The starting design was a 66-residue minibinder against a bacterial signal transduction protein, possibly a single domain of it.

Target sequence: MKVGKMMSANVVHVGLDDPLHKVKAIFERTKFHHLLVIQSGKLWGVVSDRDLLKSVSPNVGTITETLRDVASLNKKVHQIMTRKPITLSPDADVHEAIHVFNEYNVSCIPILNIDGSVAGILSWRDVFKALEAYQLKKRQNKE

Starting binder sequence: SEEDNPDTPAGRRRMFLRLARLVKQVMELMDPDDDGEEAQAFRELFQTAKAALEQNGAWDKVSPDD

Backbone model:
Amino acid sequence: MKVGKMMSANVVHVGLDDPLHKVKAIFERTKFHHLLVIQSGKLWGVVSDRDLLKSVSPNVGTITETLRDVASLNKKVHQIMTRKPITLSPDADVHEAIHVFNEYNVSCIPILNIDGSVAGILSWRDVFKALEAYQLKKRQNKE
Amino acid sequence: SEEDNPDTPAGRRRMFLRLARLVKQVMELMDPDDDGEEAQAFRELFQTAKAALEQNGAWDKVSPDD
């Protein structure tokens, strides 16, 4: 089974100079835990909701919020992102992806075309979706 | 929450247990005589996933009916 068939091709992403409040808004409106950092069609890194949590004042959005606390949301994505994430090609087998998830304790793998452009993102969610879709198909065929 | 985030030890453990249960449930639905490309691809996925879940100690902790 190829990674390119299982991956999410419509990637929600941010740019290098985007402020953290944009990242925060995306995580609040989605169930994603990771965003790709893409500038000019090239992958620069990955930012996680845990990266955000470590970088933003815990007082943001509380009654004790100060201007200094809010200013932490003006930090830029490139200041907190993970650089040089492990990547795979769309032609990689899914067993390679599971090996990467398991051996490197990562939950997200950017998928790059041979020219370095971003083809998609693969996470454990995509593995769950493939299994759940197959399960549903098999249950419906028994009706 | 920390348990819902697979980047944390607790979230990763919970995810592995959920994955093990799902793989076992799907394996129960498979026709052992189906030799189509899709069925073969999912058998390969199951063996790879099972091996990883055994390595992490999650495979034997769950039942498909839990």
């Amino acid at each position: 089974m190829k990674v390119g068939k299982m991956m999410s091709a419509n990637v929600v992403h941010v740019g290098l100079d985007d402020p953290l409040h944009k990242v925060k808004a995306i995580f609040e409106r989605t169930k994603f835990h990771h965003l790709l950092v893409i500038q000019s069609g090239k992958l620069w890194g990955v930012v996680s909701d845990r990266d955000l949590l470590k970088s933003v004042s815990p007082n943001v959005g509380t009654i004790t919020e100060t201007l200094r606390d809010v200013a932490s949301l003006n930090k830029k994505v490139h200041q907190i992102m993970t650089r040089k994430p492990i990547t795979l090609s769309p032609d990689a087998d899914v067993h390679e992806a599971i090996h990467v998830f398991n051996e490197y304790n990562v939950s997200c793998i950017p998928i790059l075309n041979i020219d370095g452009s971003v083809a998609g993102i693969l996470s454990w969610r995509d593995v769950f979706k493939a299994l759940e879709a197959y399960q549903l198909k098999k249950r419906q065929n028994k009706e | 929450s920390e348990e819902d985030n697979p980047d944390t030890p607790a979230g990763r453990r919970r995810m592995f247990l959920r994955l093990a249960r799902l793989v076992k449930q799907v394996m129960e639905l498979m026709d052992p005589d189906d030799d189509g490309e899709e069925a073969q691809a999912f058998r390969e996925l199951f063996q790879t996933a099972k091996a990883a879940l055994e390595q992490n100690g999650a495979w034997d902790k769950v039942s498909p009916d839990d």

Every structure and outcome here was computed, and none has been tested experimentally.

The binder lay against the target with two helices and a leading loop. Along the first helix, M15, F16, R18, L19 and L22 together covered a hydrophobic patch formed by the target's W124, F128 and L131. The second helix brought F42, L45 and F46 against that same L131 and ended in hydrogen bonds to target N102 and E103. In the loop, binder N5 through T8 met a more polar surface around target H33, H34, D49, R50 and S107.

Each step made one or more substitutions in the best design so far, called the parent, and was judged against it.

## Step 1: E38S

In the binder's second helix, E38 rested on target Y134 and formed a salt bridge with K137. With E38S, predicted binding was essentially unchanged, and the parent was kept. Serine made no lasting contact, and the bridge from binder D34 to target K138 went too, which suggests that neither charge pair contributed much.

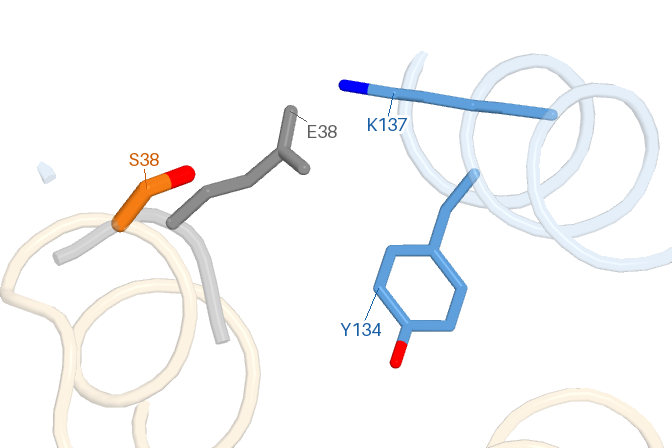
E38S beside target Y134 and K137, with the old side chain in gray, the new one in orange and target residues in blue. Throughout, dashed lines are the polar contacts of just the one model drawn; the text goes by what most predictions agree on, which may be fewer bonds.

## Step 2: R12L+R18E+F42H

Binder R12 had hydrogen-bonded to target N102 and N105, R18 had leaned on F128, and F42 had sat among M1, A130, L131 and Y134. The triple substitution was far less likely to bind, by the model, and could not be placed reliably. A polar histidine in largely hydrophobic surroundings may have been costly, but so may the loss of either arginine.

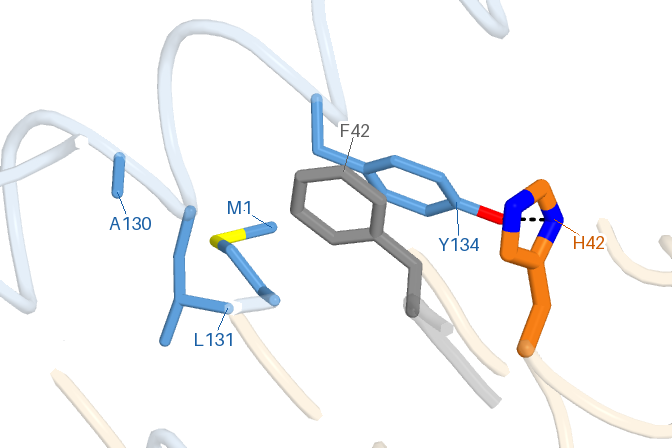
F42H among target M1, A130, L131 and Y134.

## Step 3: D7E+R18A+L19M

In the parent, D7 hydrogen-bonded to target H34 and S107, while R18 touched target F128 and L19 touched both W124 and F128. Predicted binding was greatly reduced. E7 kept both bonds and M19 reached further, to target V127 and L131, but A18 only grazed F128 and binder M15 left it. Uncovering that ring may have outweighed the gains, though no substitution was isolated.

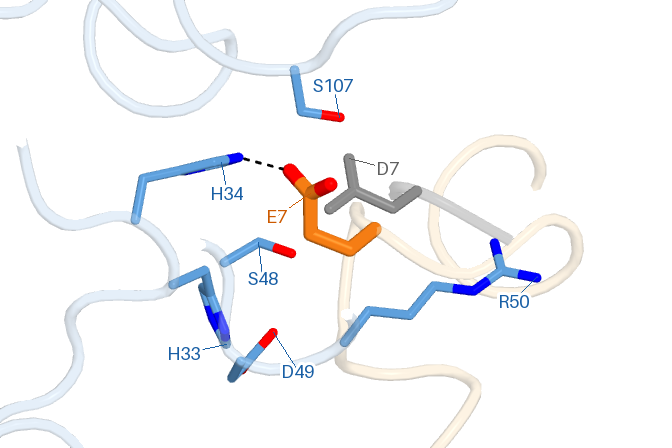
D7E with target H34, S48, R50 and S107.

## Step 4: R18G

R18G changed only the first-helix arginine that lay against target F128. The result was far inferior by the score. Glycine hardly reached the ring. Arginine's long carbon chain can cover an aromatic surface, and glycine also tends to loosen a helix, so both packing and helix stability probably suffered.

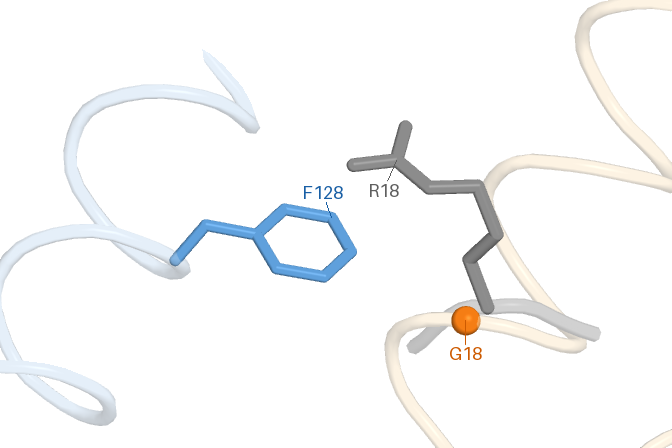
R18G next to target F128.

## Step 5: Q25R

Further along that helix, Q25R replaced a glutamine hydrogen-bonded to target Q135. By the model, this variant was less likely to bind. Arginine brushed Q135 without bonding to it, and binder A41 lost touch with target M1. The shorter, neutral amide seems to have been the better match for its partner.

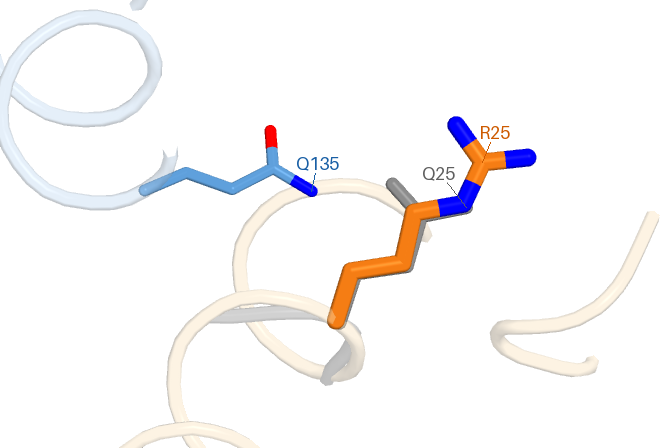
Q25R next to target Q135.

## Step 6: E38F

E38F put an aromatic ring in place of the glutamate that met target Y134 and K137. Predicted binding was sharply reduced, and no dependable arrangement of the complex emerged. Since serine had been tolerated here, the missing salt bridge is an unlikely explanation. More plausibly, the site could not accommodate a bulky hydrophobic ring.

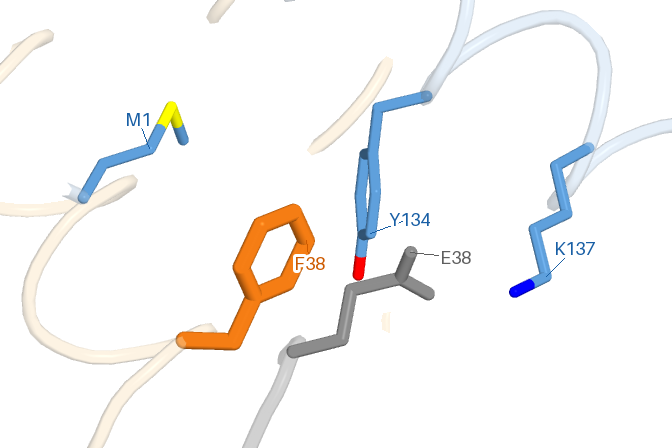
E38F with target M1, Y134 and K137.

## Step 7: D7N+R18S+L29Q

Binder D7 had bonded to target H34 and S107 while sitting near the like-charged D49. R18 had covered target F128, and L29 had lain along Q135, K138 and R139. By the score, the combination was far inferior. N7 kept its bonds and added others to target D49 and the H33 backbone, and S18 still touched F128, but Q29 largely withdrew. Lost leucine packing, or a helix weakened by serine, may have overwhelmed any benefit in the loop.

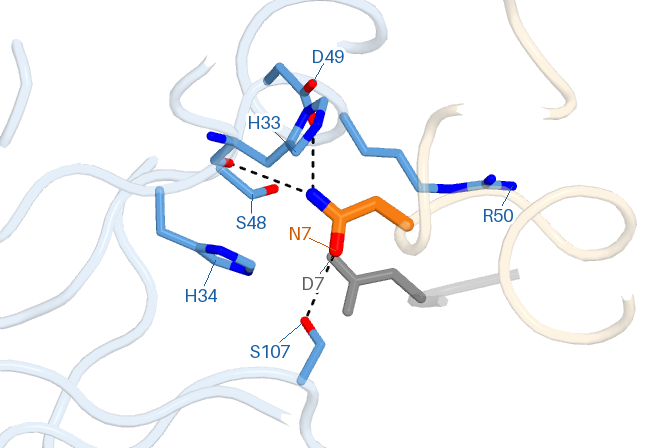
D7N with target H33, H34, D49 and S107.

## Step 8: A49Q

A49Q lengthened a second-helix alanine that only just reached target I98. The model rated this design much less likely to bind and gave it no trustworthy position on the target. The nearby target residues, I98, W124 and V127, were hydrophobic, so an amide there would probably have shed water without finding good hydrogen-bond partners.

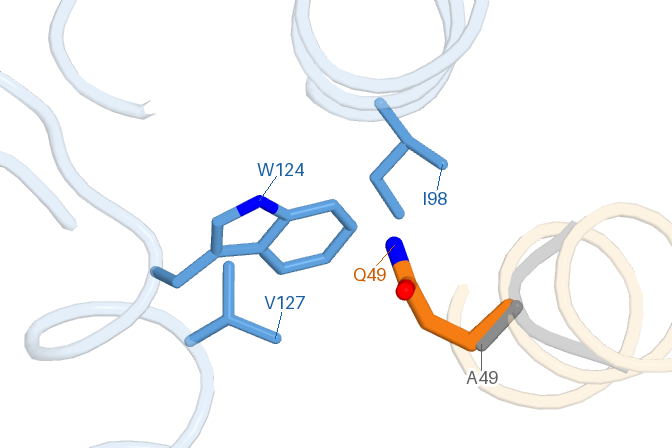
A49Q, overlaid on the parent's pose, near target I98, W124 and V127.

## Step 9: L19Y

Binder L19 spanned target W124 and F128. With L19Y, predicted binding was reduced. Tyrosine held only F128, while binder R18 slipped off that ring and L29 parted from target K138 and R139. The larger, more rigid side chain may have shifted the first helix out of its seat.

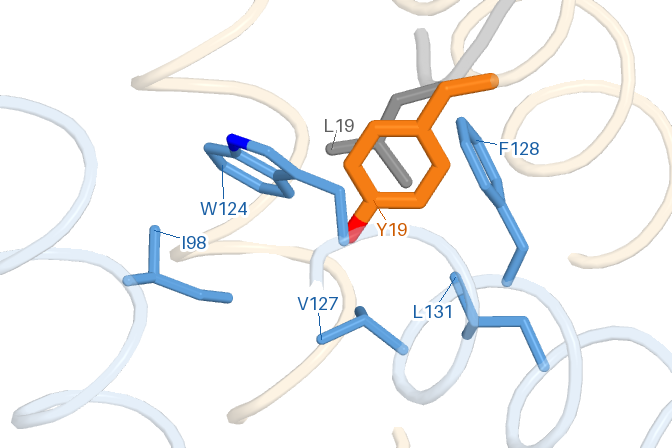
L19Y among target I98, W124, V127, F128 and L131.

## Step 10: F16I

F16I exchanged the binder ring resting on target W124 for a branched aliphatic side chain. The variant was about level by the score and was not kept. Isoleucine touched both W124 and N102. Binder L19 traded target F128 for I98, E38 gained a hydrogen bond to target Y134, and the leading loop lost some contacts. Position 16 apparently did not need to be aromatic.

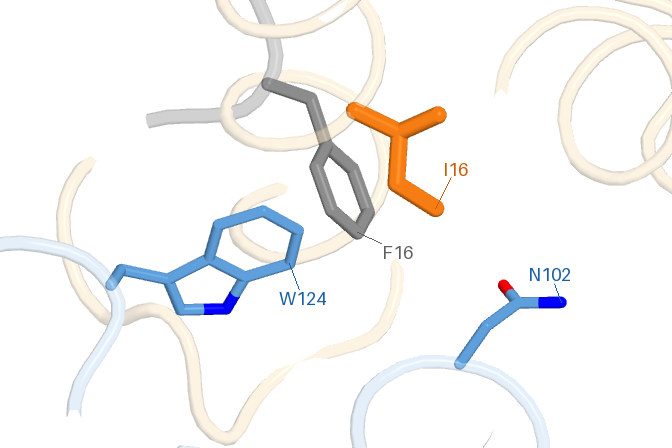
F16I with target N102 and W124.

## Step 11: M15Y+L19V+Q25S

All three sites lay in the binder's first helix, where M15 and L19 covered target W124 and F128, and Q25 bonded to target Q135. Binding became far less likely, by the model. The placement was too uncertain for contacts to be read. Enlarging one side chain while shortening two others may have spoiled the fit of this helical face.

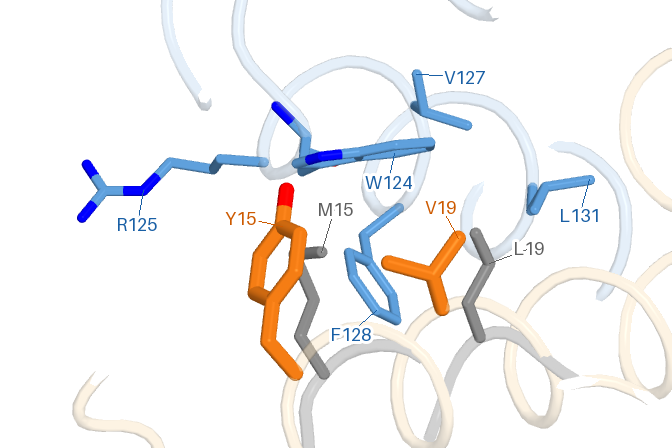
M15Y+L19V, overlaid on the parent's pose, near target W124, F128 and L131.

## Step 12: D4E+M30Q+Q55R

Binder D4 had skimmed target H33, M30 had rested on Y134, and Q55 had hydrogen-bonded to N102 and E103. This design proved inferior by the score. E4 stayed peripheral, Q30 bonded to target Y134, and R55 swapped the two hydrogen bonds for a salt bridge to target E103. Binder F42 and L45 lost target A130 and L131, respectively, so the new polar contacts perhaps failed to repay lost packing.

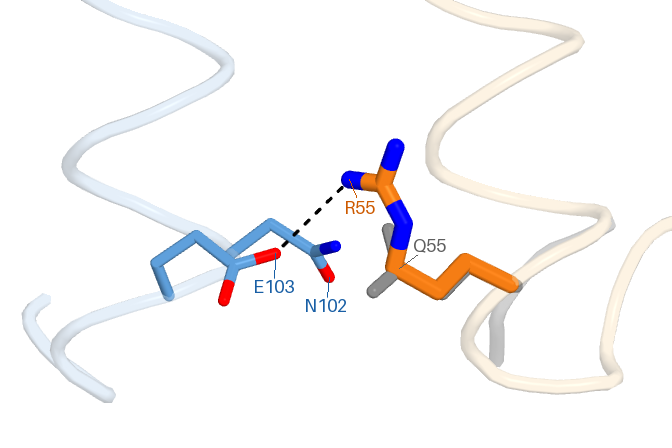
Q55R beside target N102 and E103.

## Step 13: M15F+L29R+L45M

In the parent, M15 met target W124 and F128, L29 met Q135, K138 and R139, and L45 met L131. A large reduction in predicted binding followed. F15 kept its partners and M45 added target M1 and V94. R29 made a backbone hydrogen bond with target K142 but brought its positive charge close to R139. Repulsion from this basic stretch is a plausible cause, though it was not tested alone.

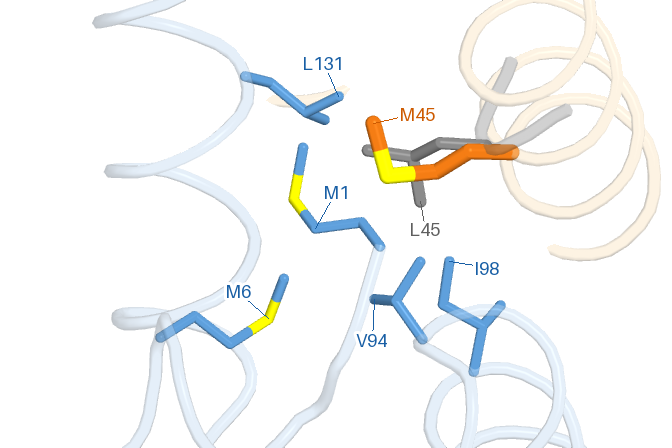
L45M among target M1, V94 and L131.

## Step 14: N5L+E44V+A52S

Binder N5 had touched target H33 and R50 and bonded to D49. E44 had sat near the like-charged target D93, and A52 against target N102. The variant was far inferior to the parent by the score. L5 merely touched D49, V44 had no stable partner, and S52 stayed on N102, to which binder Q55 no longer bonded. The missing hydrogen bonds may have cost more than relieving the repulsion saved.

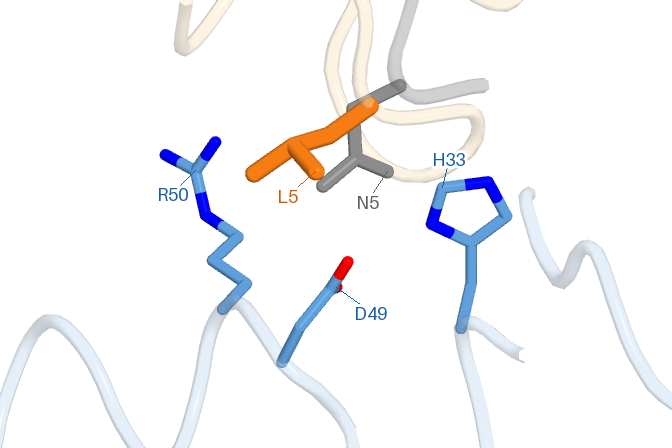
N5L with target H33, D49 and R50.

## Step 15: F16L

F16L placed leucine where the binder's phenylalanine lay against target W124. Predicted binding was improved, and this design became the parent. Leucine retained W124. Binder L19 gained target I98, D7 bonded to the target's S107 backbone, and E38 bonded to target Y134, while N5 and T8 in the binder's loop lost contacts. Isoleucine had produced similar shifts without a benefit, so the contacts do not fully explain this. Leucine's greater preference for helices may have mattered.

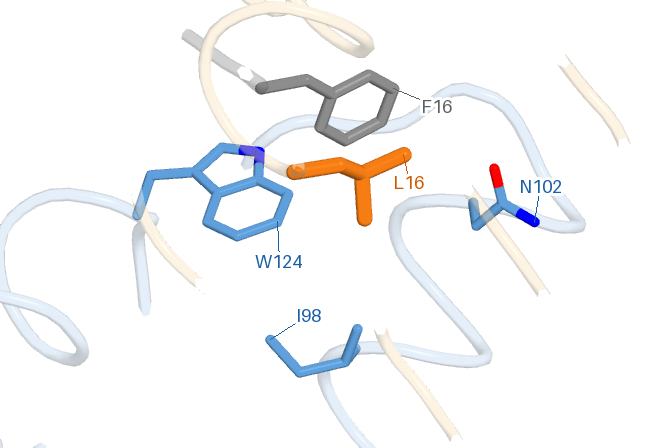
F16L with target I98, N102 and W124.

## Step 16: L16F+E28L+A49L

In the new parent, L16 touched target W124, E28 grazed target K142, and A49 had no consistent partner. Restoring F16 and adding the two leucines made the design more likely to bind, by the model, and it became the parent in turn.

F16 sat on W124 again, L28 still scarcely reached K142, and binder N5 regained target H33 and D49. L49 now nestled against target I98, V127 and L131. Filling that hydrophobic hollow is the likeliest source of the gain, and would fit the poor showing of polar glutamine there, although A49L was never tried alone.

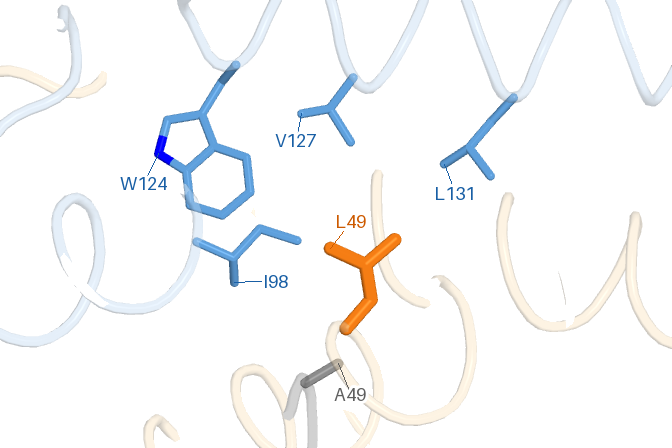
A49L among target I98, W124, V127 and L131.

## Step 17: N5Q+P6E+R18F

Here the parent's N5 touched target H33 and bonded to D49, P6 lay on target S107 and W124, and R18 covered target F128. The three substitutions left the design inferior by the score. F18 stayed on F128, but Q5 lost its hold, E6 made only glancing contact, and binder D7 lost its bond to target H34. A loosened loop seems the likely cause, though a cost from R18F cannot be excluded.

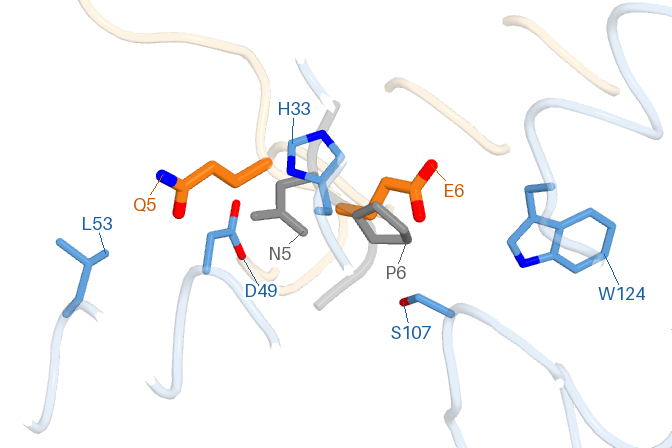
N5Q+P6E with target H33, D49, S107 and W124.

## The best design and what the target favored

The best design came from step 16 and was far superior to the start by the score. Because position 16 had reverted, it carried only E28L+A49L.

Final binder sequence: SEEDNPDTPAGRRRMFLRLARLVKQVMLLMDPDDDGEEAQAFRELFQTLKAALEQNGAWDKVSPDD

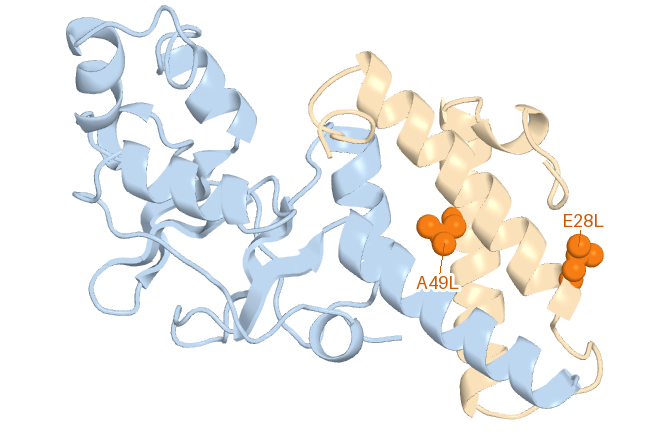
The whole final complex, with the target in pale blue, the binder in pale orange and the E28L+A49L side chains as orange spheres.

The predictions favored a closely fitted hydrophobic face over the target's I98, W124, V127, F128 and L131. Binder M15, L19, L22, F42, F46 and L49 carried that face, with R18 helping to cover target F128. Position 16 accepted phenylalanine, isoleucine or leucine, with leucine ahead as a single substitution but untested alongside L49.

Around that core, the favored binder kept N5, P6 and D7 in the loop, hydrogen-bonding glutamines at 25 and 55, and leucine at 29. Of these, only Q25 was tested alone. The salt bridge from E38 appeared dispensable.

The single substitutions argued against glycine at binder position 18, large aromatic rings at 19 and 38, arginine at 25 and a polar amide at 49. Less directly, the combinations argued against positive charge at 29, facing target R139, and against disturbing the leading loop. Overall, predicted binding was best when the hydrophobic hollow was filled and the surrounding hydrogen bonds were preserved.